Interviewer: A tryptophan sits in a loop of our target, a DUF397 domain-containing protein from Streptomyces, right where an antibody Fv is modelled to bind.

The target sequence: MSSNSGKEILRDWQTPEGFQSSNDGSSCAAVRTYVDGSADLMSTIDPAGAVVPLTPGEWSAFKAAVKAGQYDIA

The starting Fv: VH: EVQLVESGGGLVQPGGSLRLSCAASGFTSSRAAMHWVRQAPGKGLEWVASISINYGNTYYADSVKGRFTISADTSKNTAYLQMNSLRAEDTAVYYCARAELYKEDDYYYLRPYWGQGTLVTVSS VL: DIQMTQSPSSLSASVGDRVTITCRASQSVVRDVAWYQQKPGKAPKLLIYSTSKLASGVPSRFSGSRSGTDFTLTISSLQPEDFATYYCQQGFRGILTFGQGTKVEIK

Computed backbone of the complex, before any changes:
């Protein structure tokens, strides 16, 4: 199973600013990005849960699909 | 009703071993970890160890790494802290803690719960 | 590694005063902070969770807020039963980090 462990971190764990996923914004997806374009995802409501590593291509395509509205719930 | 009950504390000599238990009841979510937190007399709160209920991943403070082992038995809803090679500085009240998942309107959040604590005294 | 830097370490205040205690997180990922009150010989009591949610049975004079990485516990009008030690706590990725504590004493 792929892992981003040991790669050079571009931006350490972040949560979105200005978006409501709970009353105080504490329930968010967290993302860590790496210099090579890969990323890690996790759920902050599952703080001991799995980290999902994404390759550079997977991360790039995911961002593009989100921006295009492909995952919107109508 | 959500409840956490610690047991297994007592008096032990330096170099000895002790096993603490934390029995959980009333929790409906396994998304949060079980934690051990200790407080030495007159000192602040110190995190000791955590275990993921769903995934079994374990995490330890540097001060206990290699000496303490956290584990869980999900069939009994119980977490354990095996403490080996005990030192005087391990003397503390040991608390277990775990959050419960709550939904309010369209939002989810974690509300922490703590047990009453169990005293461990390491003394000759 | 996330650190929670709590200030002040102690303060003296009178009944009726407004009291503010701050914890600064070392990383911006921290969004879920709990606040505890502890009296001598007692287990910590939850006051605030999820940064601003008041725990059941806690008086409304207690409130919590966040500005960036700064988390604040406020007691709007200090009462005699509020003289205690207060701790902040975060739990990102299952590792708990506590502030050093703030002792609130009667003046």
């Amino acid at each position: 199973m792929s892992s981003n462990s040991g790669k050079e971190i571009l931006r350490d764990w972040q949560t979105p600013e200005g978006f409501q996923s709970s009353n105080d914004g504490s329930s968010c997806a967290a993302v860590r990005t790496y210099v090579d374009g890969s990323a890690d995802l996790m759920s902050t409501i599952d703080p001991a849960g799995a980290v999902v590593p994404l390759t550079p291509g997977e991360w790039s395509a995911f961002k593009a699909a989100v921006k295009a509205g492909q995952y919107d719930i109508a | 009703e959500v409840q956490l009950v610690e047991s297994g504390g007592g008096l032990v000599q330096p170099g000895g071993s002790l096993r603490l238990s934390c029995a959980a009841s009333g929790f409906t979510s396994s998304r949060a970890a079980m934690h051990w937190v200790r407080q030495a007399p007159g000192k602040g709160l110190e995190w000791v160890a955590s275990i993921s209920i769903n995934y079994g991943n374990t995490y330890y403070a540097d001060s206990v790494k290699g000496r303490f082992t956290i584990s869980a038995d999900t069939s009994k809803n119980t977490a354990y802290l095996q403490m080996n090679s005990l030192r005087a500085e391990d003397t503390a009240v040991y608390y277990c803690a775990r959050a419960e998942l709550y939904k309010e309107d369209d939002y989810y959040y974690l509300r922490p719960y703590w047990g009453q604590g169990t005293l461990v005294t390491v003394s000759s | 590694d996330i650190q929670m830097t709590q200030s002040p370490s102690s303060l003296s205040a009178s009944v009726g005063d407004r009291v503010t205690i701050t914890c600064r997180a070392s990383q911006s990922v921290v969004r879920d902070v709990a606040w505890y009150q502890q009296k001598p010989g007692k287990a910590p009591k939850l006051l605030i969770y999820s940064t601003s949610k008041l725990a059941s049975g806690v008086p409304s004079r207690f409130s919590g807020s966040r500005s960036g990485t700064d988390f604040t516990l406020t007691i709007s009008s200090l009462q005699p039963e509020d003289f205690a030690t207060y701790y902040c706590q975060q739990g990102f990725r299952g590792i708990l980090t506590f502030g050093q504590g703030t002792k609130v004493e009667i003046k």

How do the two meet?

Designer: Structures and outcomes here are all computational predictions about the interface, not measurements. Numbering is sequential along each chain, and residues without a VH or VL label are the target's. VL loops cover Trp13 and Met42, while VH loops meet the loop around Pro47. The best design so far serves as our template.

Interviewer: The first step combines VH Y109R, VL G91I and VL F92Y. VH Tyr109 grazes Ile45, VL Gly91 grazes Pro47, and VL Phe92 rests on Trp13, Ala30 and Met42. Does that help or hurt?

Designer: It hurts predicted binding. No reliable pose emerges, so the contacts cannot tell us why.

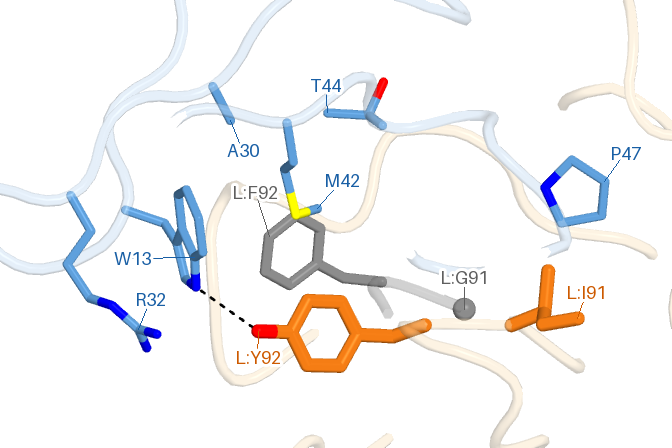
VL F92Y and G91I near Trp13, Met42 and Pro47, with old side chains gray, new ones orange and target residues blue. Each close-up shows one of several predicted models, with close polar atoms joined by dashes; only those that persist from model to model count as bonds in the text.

Interviewer: Take VH S52D, VH A99S and VL D32I. VH Ser52 hydrogen-bonds to the Ala48 backbone, VH Ala99 has no steady contact, and VL Asp32 brushes Ser26. Does the variant retain, exceed or fall short of the template's binding?

Designer: It exceeds it in the prediction and becomes the template. VL Ile32 settles against Ser26, and VH Ser99 brushes Pro47. Better packing may outweigh the drawbacks at VH Asp52, which loses the hydrogen bond and sits near the like-charged Asp46.

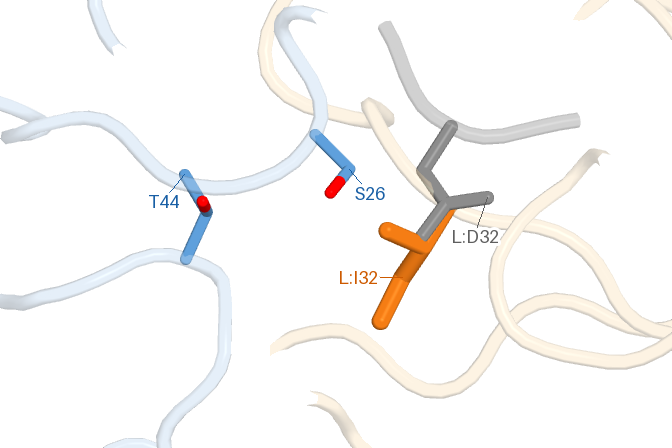
VL D32I beside Ser26 and Thr44.

Interviewer: Consider VH R31E, VL S28L and VL R31Y. VH Arg31 forms a salt bridge with Asp46, VL Ser28 skims Thr15 and Glu17, and VL Arg31 hydrogen-bonds to Thr15 and the Gly25 backbone. Affinity-enhancing or reducing?

Designer: Expected to be strongly reducing, with no dependable pose. Glutamate facing Asp46 would turn attraction into repulsion, which is one plausible cause.

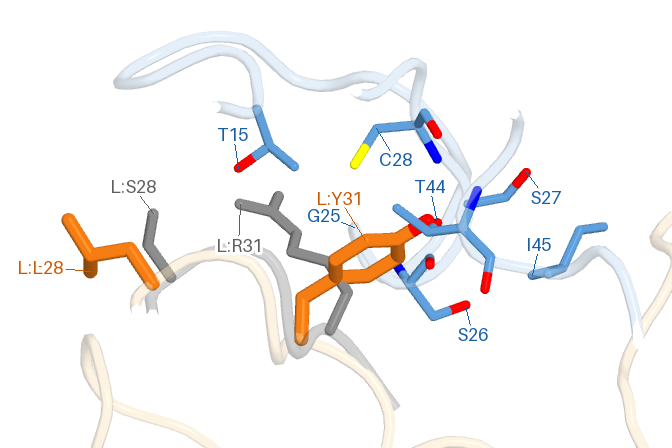
VL R31Y and S28L overlaid on the template's pose, near Thr15, Gly25 and Ser26.

Interviewer: What about VH D52N with VL I32F? VH Asp52 lies against Ala48, and VL Ile32 against Ser26. Does the pair improve or spoil binding?

Designer: It spoils predicted binding badly, and the placement becomes uncertain. Phenylalanine may be too bulky beside Ser26, though the two changes cannot be separated.

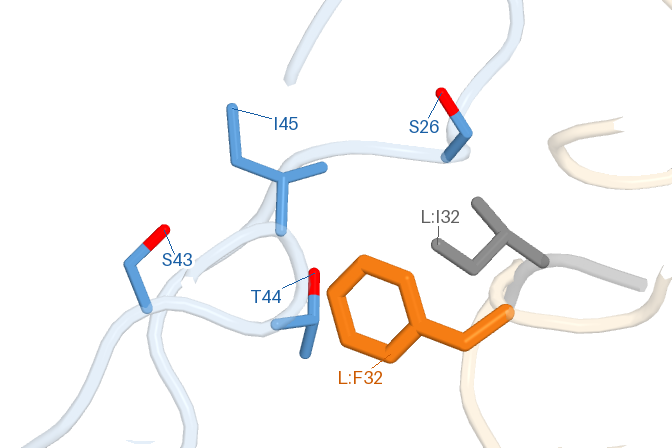
VL I32F overlaid on the template's pose, near Ser26, Thr44 and Ile45.

Interviewer: Now VH A32F, VH E100Y, VL Q27R and VL S28T. The old VH residues lightly touch Pro47, VL Gln27 grazes Asp12, and VL Ser28 skims Thr15 and Glu17. Is this a stronger binder?

Designer: No, it is predicted to be far weaker. With no trustworthy pose, I can only suggest that the added aromatic rings crowd the approach to Pro47.

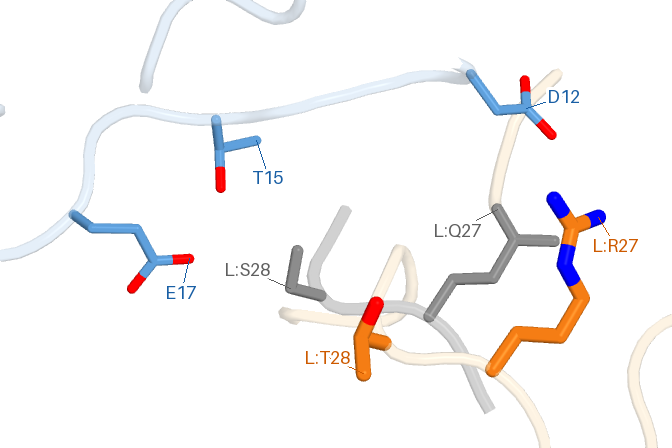
VL S28T and Q27R overlaid on the template's pose, near Asp12, Thr15 and Glu17.

Interviewer: VH Tyr59 hydrogen-bonds to the Ala48 backbone, VH Tyr107 leans on Asn23, and VL Gly94 skirts Pro47 through Gly49. True or false: VH Y59D, VH Y107D and VL G94E would cost binding.

Designer: True, the model loses binding and finds no clear pose. All three add negative charge, which probably suits a site containing Asp24 and Asp46 poorly.

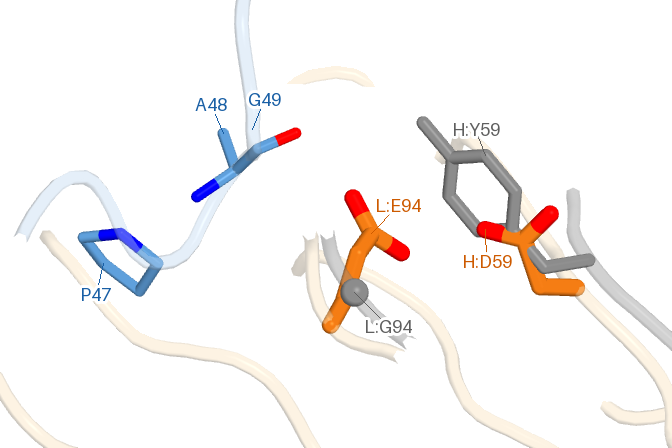
VL G94E and VH Y59D around Pro47, Ala48 and Gly49.

Interviewer: Try VH D52L, VH Y107N and VL R31N, giving up the residues that touch Ala48, Asn23 and Thr15, respectively. Help or hurt?

Designer: They hurt the prediction greatly, leaving the pose unresolved. Asparagine at VL 31 may lack the reach and charge that arginine offers.

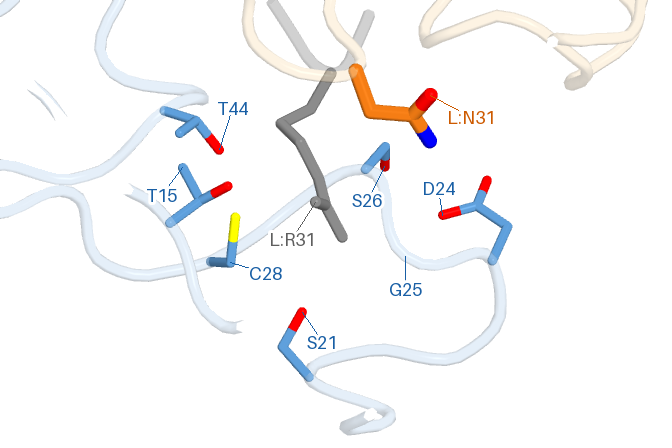
VL R31N overlaid on the template's pose, near Thr15, Gly25 and Ser26.

Interviewer: Then VH A33G, VH L101K and VL S28E. VH Ala33 sits against Pro47, VH Leu101 against Ile45, and VL Ser28 near Glu17. How does binding compare with the template's?

Designer: It is predicted to fall short, without a settled pose. Removing a methyl group beside proline and putting a charge against isoleucine could both weaken the hydrophobic contact.

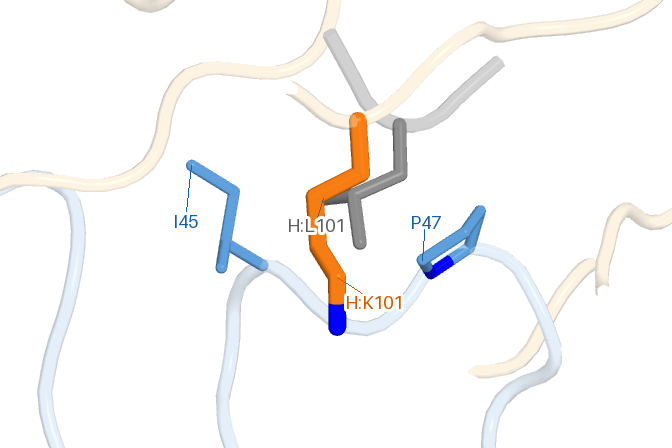
VH L101K beside Ile45 and Pro47.

Interviewer: And VH Y107P with VL R31F? VH Tyr107 contacts Asn23, while VL Arg31 bonds to Thr15 and Gly25. Would you expect affinity to rise or drop?

Designer: I expect a steep drop, and there is no reliable pose. Phenylalanine cannot make those hydrogen bonds, and proline may reshape the VH loop.

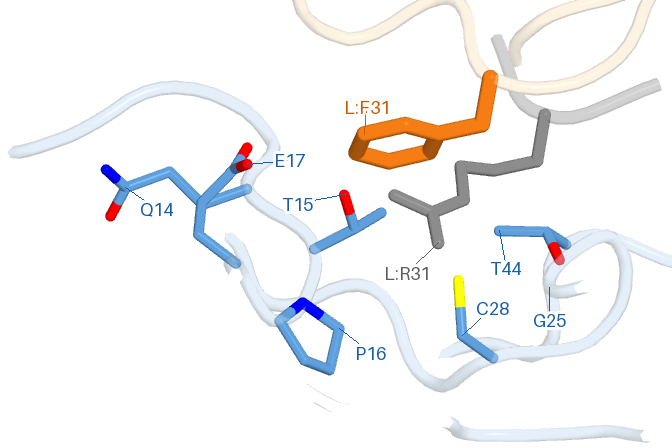
VL R31F overlaid on the template's pose, near Thr15, Gly25 and Thr44.

Interviewer: This step has VL V29I, R31K and R93N. VL Val29 touches Trp13, VL Arg31 bonds to Thr15 and Gly25, and VL Arg93 lies on Trp13 and Met42, near Arg32. Does it improve or spoil binding?

Designer: It improves predicted binding, and all three carry forward. VL Ile29 stays on Trp13, and VL Lys31 keeps the Thr15 bond while reaching Thr44. VL Asn93 makes only light contacts, but probably relieves repulsion from the target's Arg32.

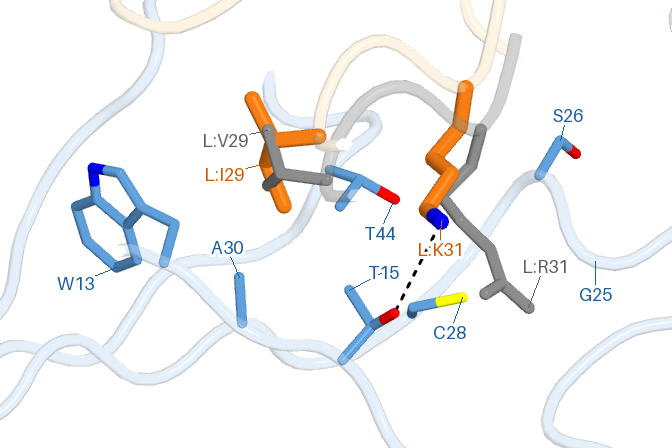
VL R31K and V29I near Trp13, Thr15 and Thr44.

Interviewer: Consider VH D52N, VH Y107K and VL K31F. VH Asp52 touches Ala48, VH Tyr107 covers Ser22 and Asn23, and VL Lys31 bonds to Thr15. Is the variant stronger?

Designer: No, it is modelled as weaker, and the pose shifts. VH Asn52 stays on Ala48, but VH Lys107 only grazes Ser22 and Asn23. VL Phe31 meets Thr15, Ala30 and Thr44 without a hydrogen bond. This polar patch may prefer a flexible, positive side chain.

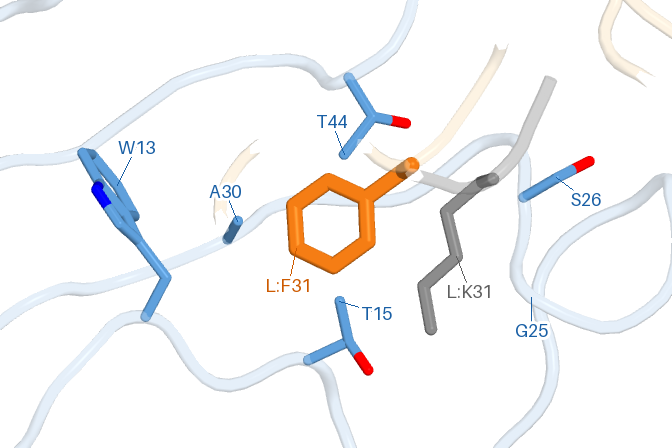
VL K31F near Thr15, Ala30 and Thr44.

Interviewer: VH Tyr107 still covers Ser22 and Asn23, and VL Gly91 has no steady contact. True or false: VH Y107G with VL G91I would cost binding.

Designer: False; it gains predicted binding and becomes the template. VL Ile91 nestles against Ala48 and Gly49, where small target residues presumably leave room. VH Gly107 loses its contacts, but the VH Asp106 backbone bonds to Asn23. VL Ile29 reaches Met42 and VL Phe92 reaches Val51, although VL Lys31 leaves Thr15. Better hydrophobic fit seems to cover the losses.

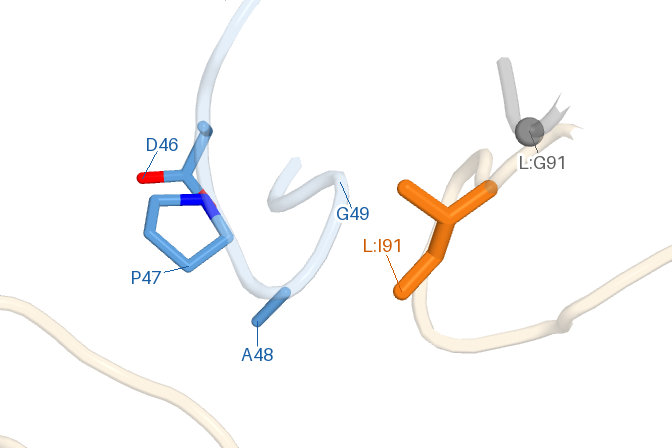
VL G91I beside Pro47, Ala48 and Gly49.

Interviewer: Take VH S29Y, VH Y109R and VL F92Y. VH Ser29 has no steady contact, VH Tyr109 brushes Asp24, Ser26 and Ile45, and VL Phe92 covers Trp13, Met42 and Val51. Do they help or hurt?

Designer: They hurt predicted binding severely. No convincing pose remains, and the contacts offer no explanation.

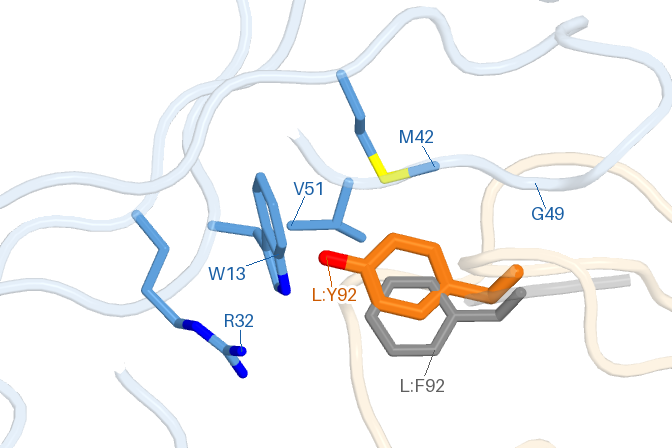
VL F92Y overlaid on the template's pose, near Trp13, Arg32 and Met42.

Interviewer: What of VH D52N with VH E100V? VH Asp52 rests on Ala48 near Asp46, and VH Glu100 grazes Pro47. Is binding retained, exceeded or reduced?

Designer: Reduced, by the prediction. VH Asn52 only skims Asp46 and Ala48, and VH Val100 has no lasting contact. Looser packing may cancel any benefit from removing the like charge.

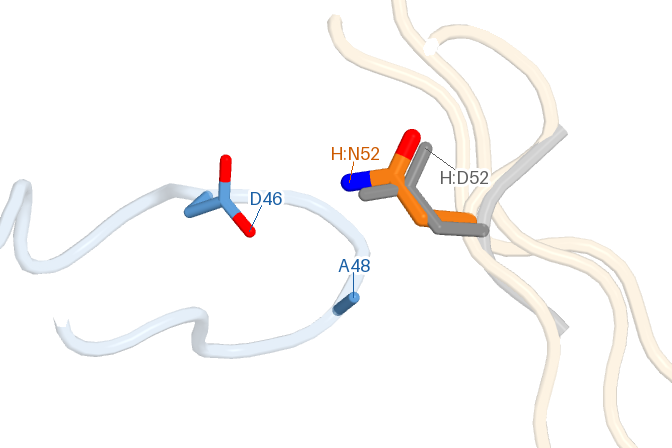
VH D52N beside Asp46 and Ala48.

Interviewer: Now VH Y102R, VH Y109R, VH P112Y and VL F92Y. VH Tyr102 and Pro112 have no steady contacts, VH Tyr109 brushes Asp24, Ser26 and Ile45, and VL Phe92 covers Trp13, Met42 and Val51. Enhancing or reducing?

Designer: Expected to be enhancing, so this is the new template. VH Arg109 forms a salt bridge with Asp24 and a hydrogen bond to Ser26. VL Tyr92 keeps the ring's packing and adds hydrogen bonds to Trp13 and Arg32. Those bonds probably contribute, but both changes also appear in two losing steps. Context evidently matters, and VH Arg102 and Tyr112, though making no steady contact, may shape the loop.

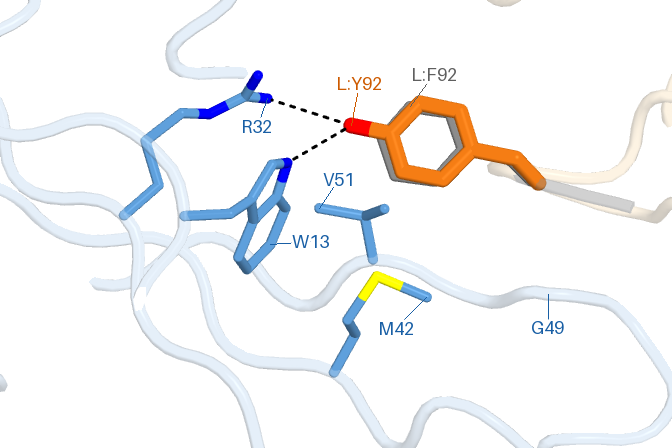
VL F92Y among Trp13, Arg32, Met42 and Val51.

Interviewer: Consider VH R31S, VH R109P and VL N93S. The two arginines pair with Asp46 and Asp24, respectively, while VL Asn93 touches Val51 and bonds backbone to backbone with Gly49. Do these improve or spoil binding?

Designer: They spoil it greatly in the model. VL Ser93 keeps the backbone bond but loses the Val51 packing, and VH Leu110 leaves Ile45. Both salt bridges vanish, which is the likeliest cause.

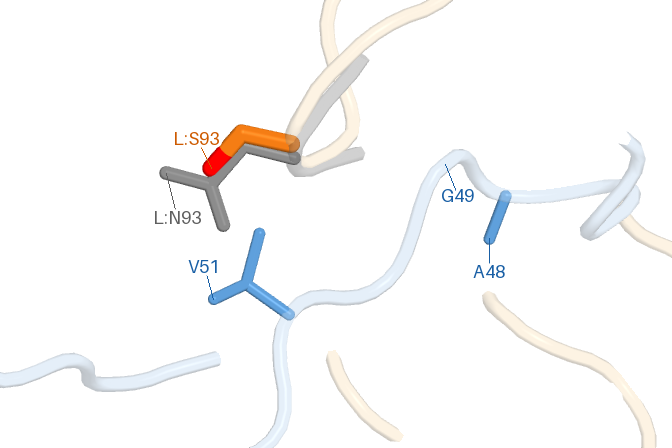
VL N93S beside Ala48, Gly49 and Val51.

Interviewer: Which design comes out best?

Designer: The template that gains VH Arg109 and VL Tyr92. It is predicted to bind far better than the start, with moderate confidence in the interface.

Its sequence: VH: EVQLVESGGGLVQPGGSLRLSCAASGFTSSRAAMHWVRQAPGKGLEWVASIDINYGNTYYADSVKGRFTISADTSKNTAYLQMNSLRAEDTAVYYCARSELRKEDDGYRLRYYWGQGTLVTVSS VL: DIQMTQSPSSLSASVGDRVTITCRASQSIVKIVAWYQQKPGKAPKLLIYSTSKLASGVPSRFSGSRSGTDFTLTISSLQPEDFATYYCQQIYNGILTFGQGTKVEIK

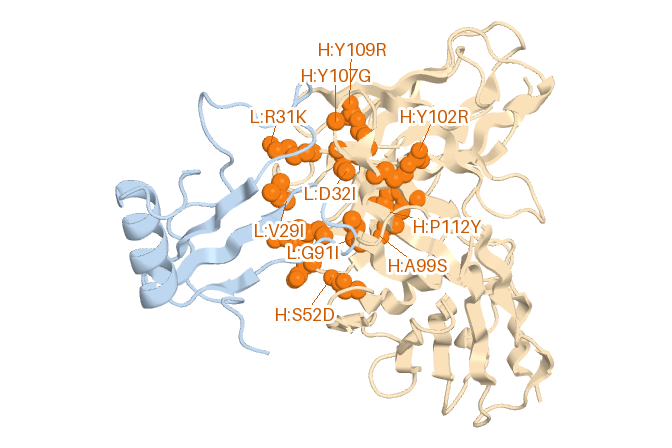
The whole final complex, with the target pale blue, the binder pale orange and side chains that differ from the start as orange spheres.

Interviewer: So what does this target want?

Designer: The predictions favor arginines at VH 31 and 109, facing Asp46 and Asp24. They favor aliphatic packing: VH Ala33, Leu101 and Leu110 around Ile45 and Pro47, VL Ile91 on Ala48 and Gly49, VL Ile32 on Ser26, and VL Ile29 on Trp13 and Met42. VL 92 suits an aromatic ring, whose hydroxyl, as tyrosine, can reach Trp13 and Arg32. VL 31 suits lysine or arginine, and VL 93 a neutral residue, its backbone and that of VL Gly94 bonding to Gly49 and Ala48.

They generally disfavor losing the salt bridges, aromatics at VL 31 or 32, and further acidic residues, though VH Asp52 is tolerated. Because every step combines changes, each preference remains an inference.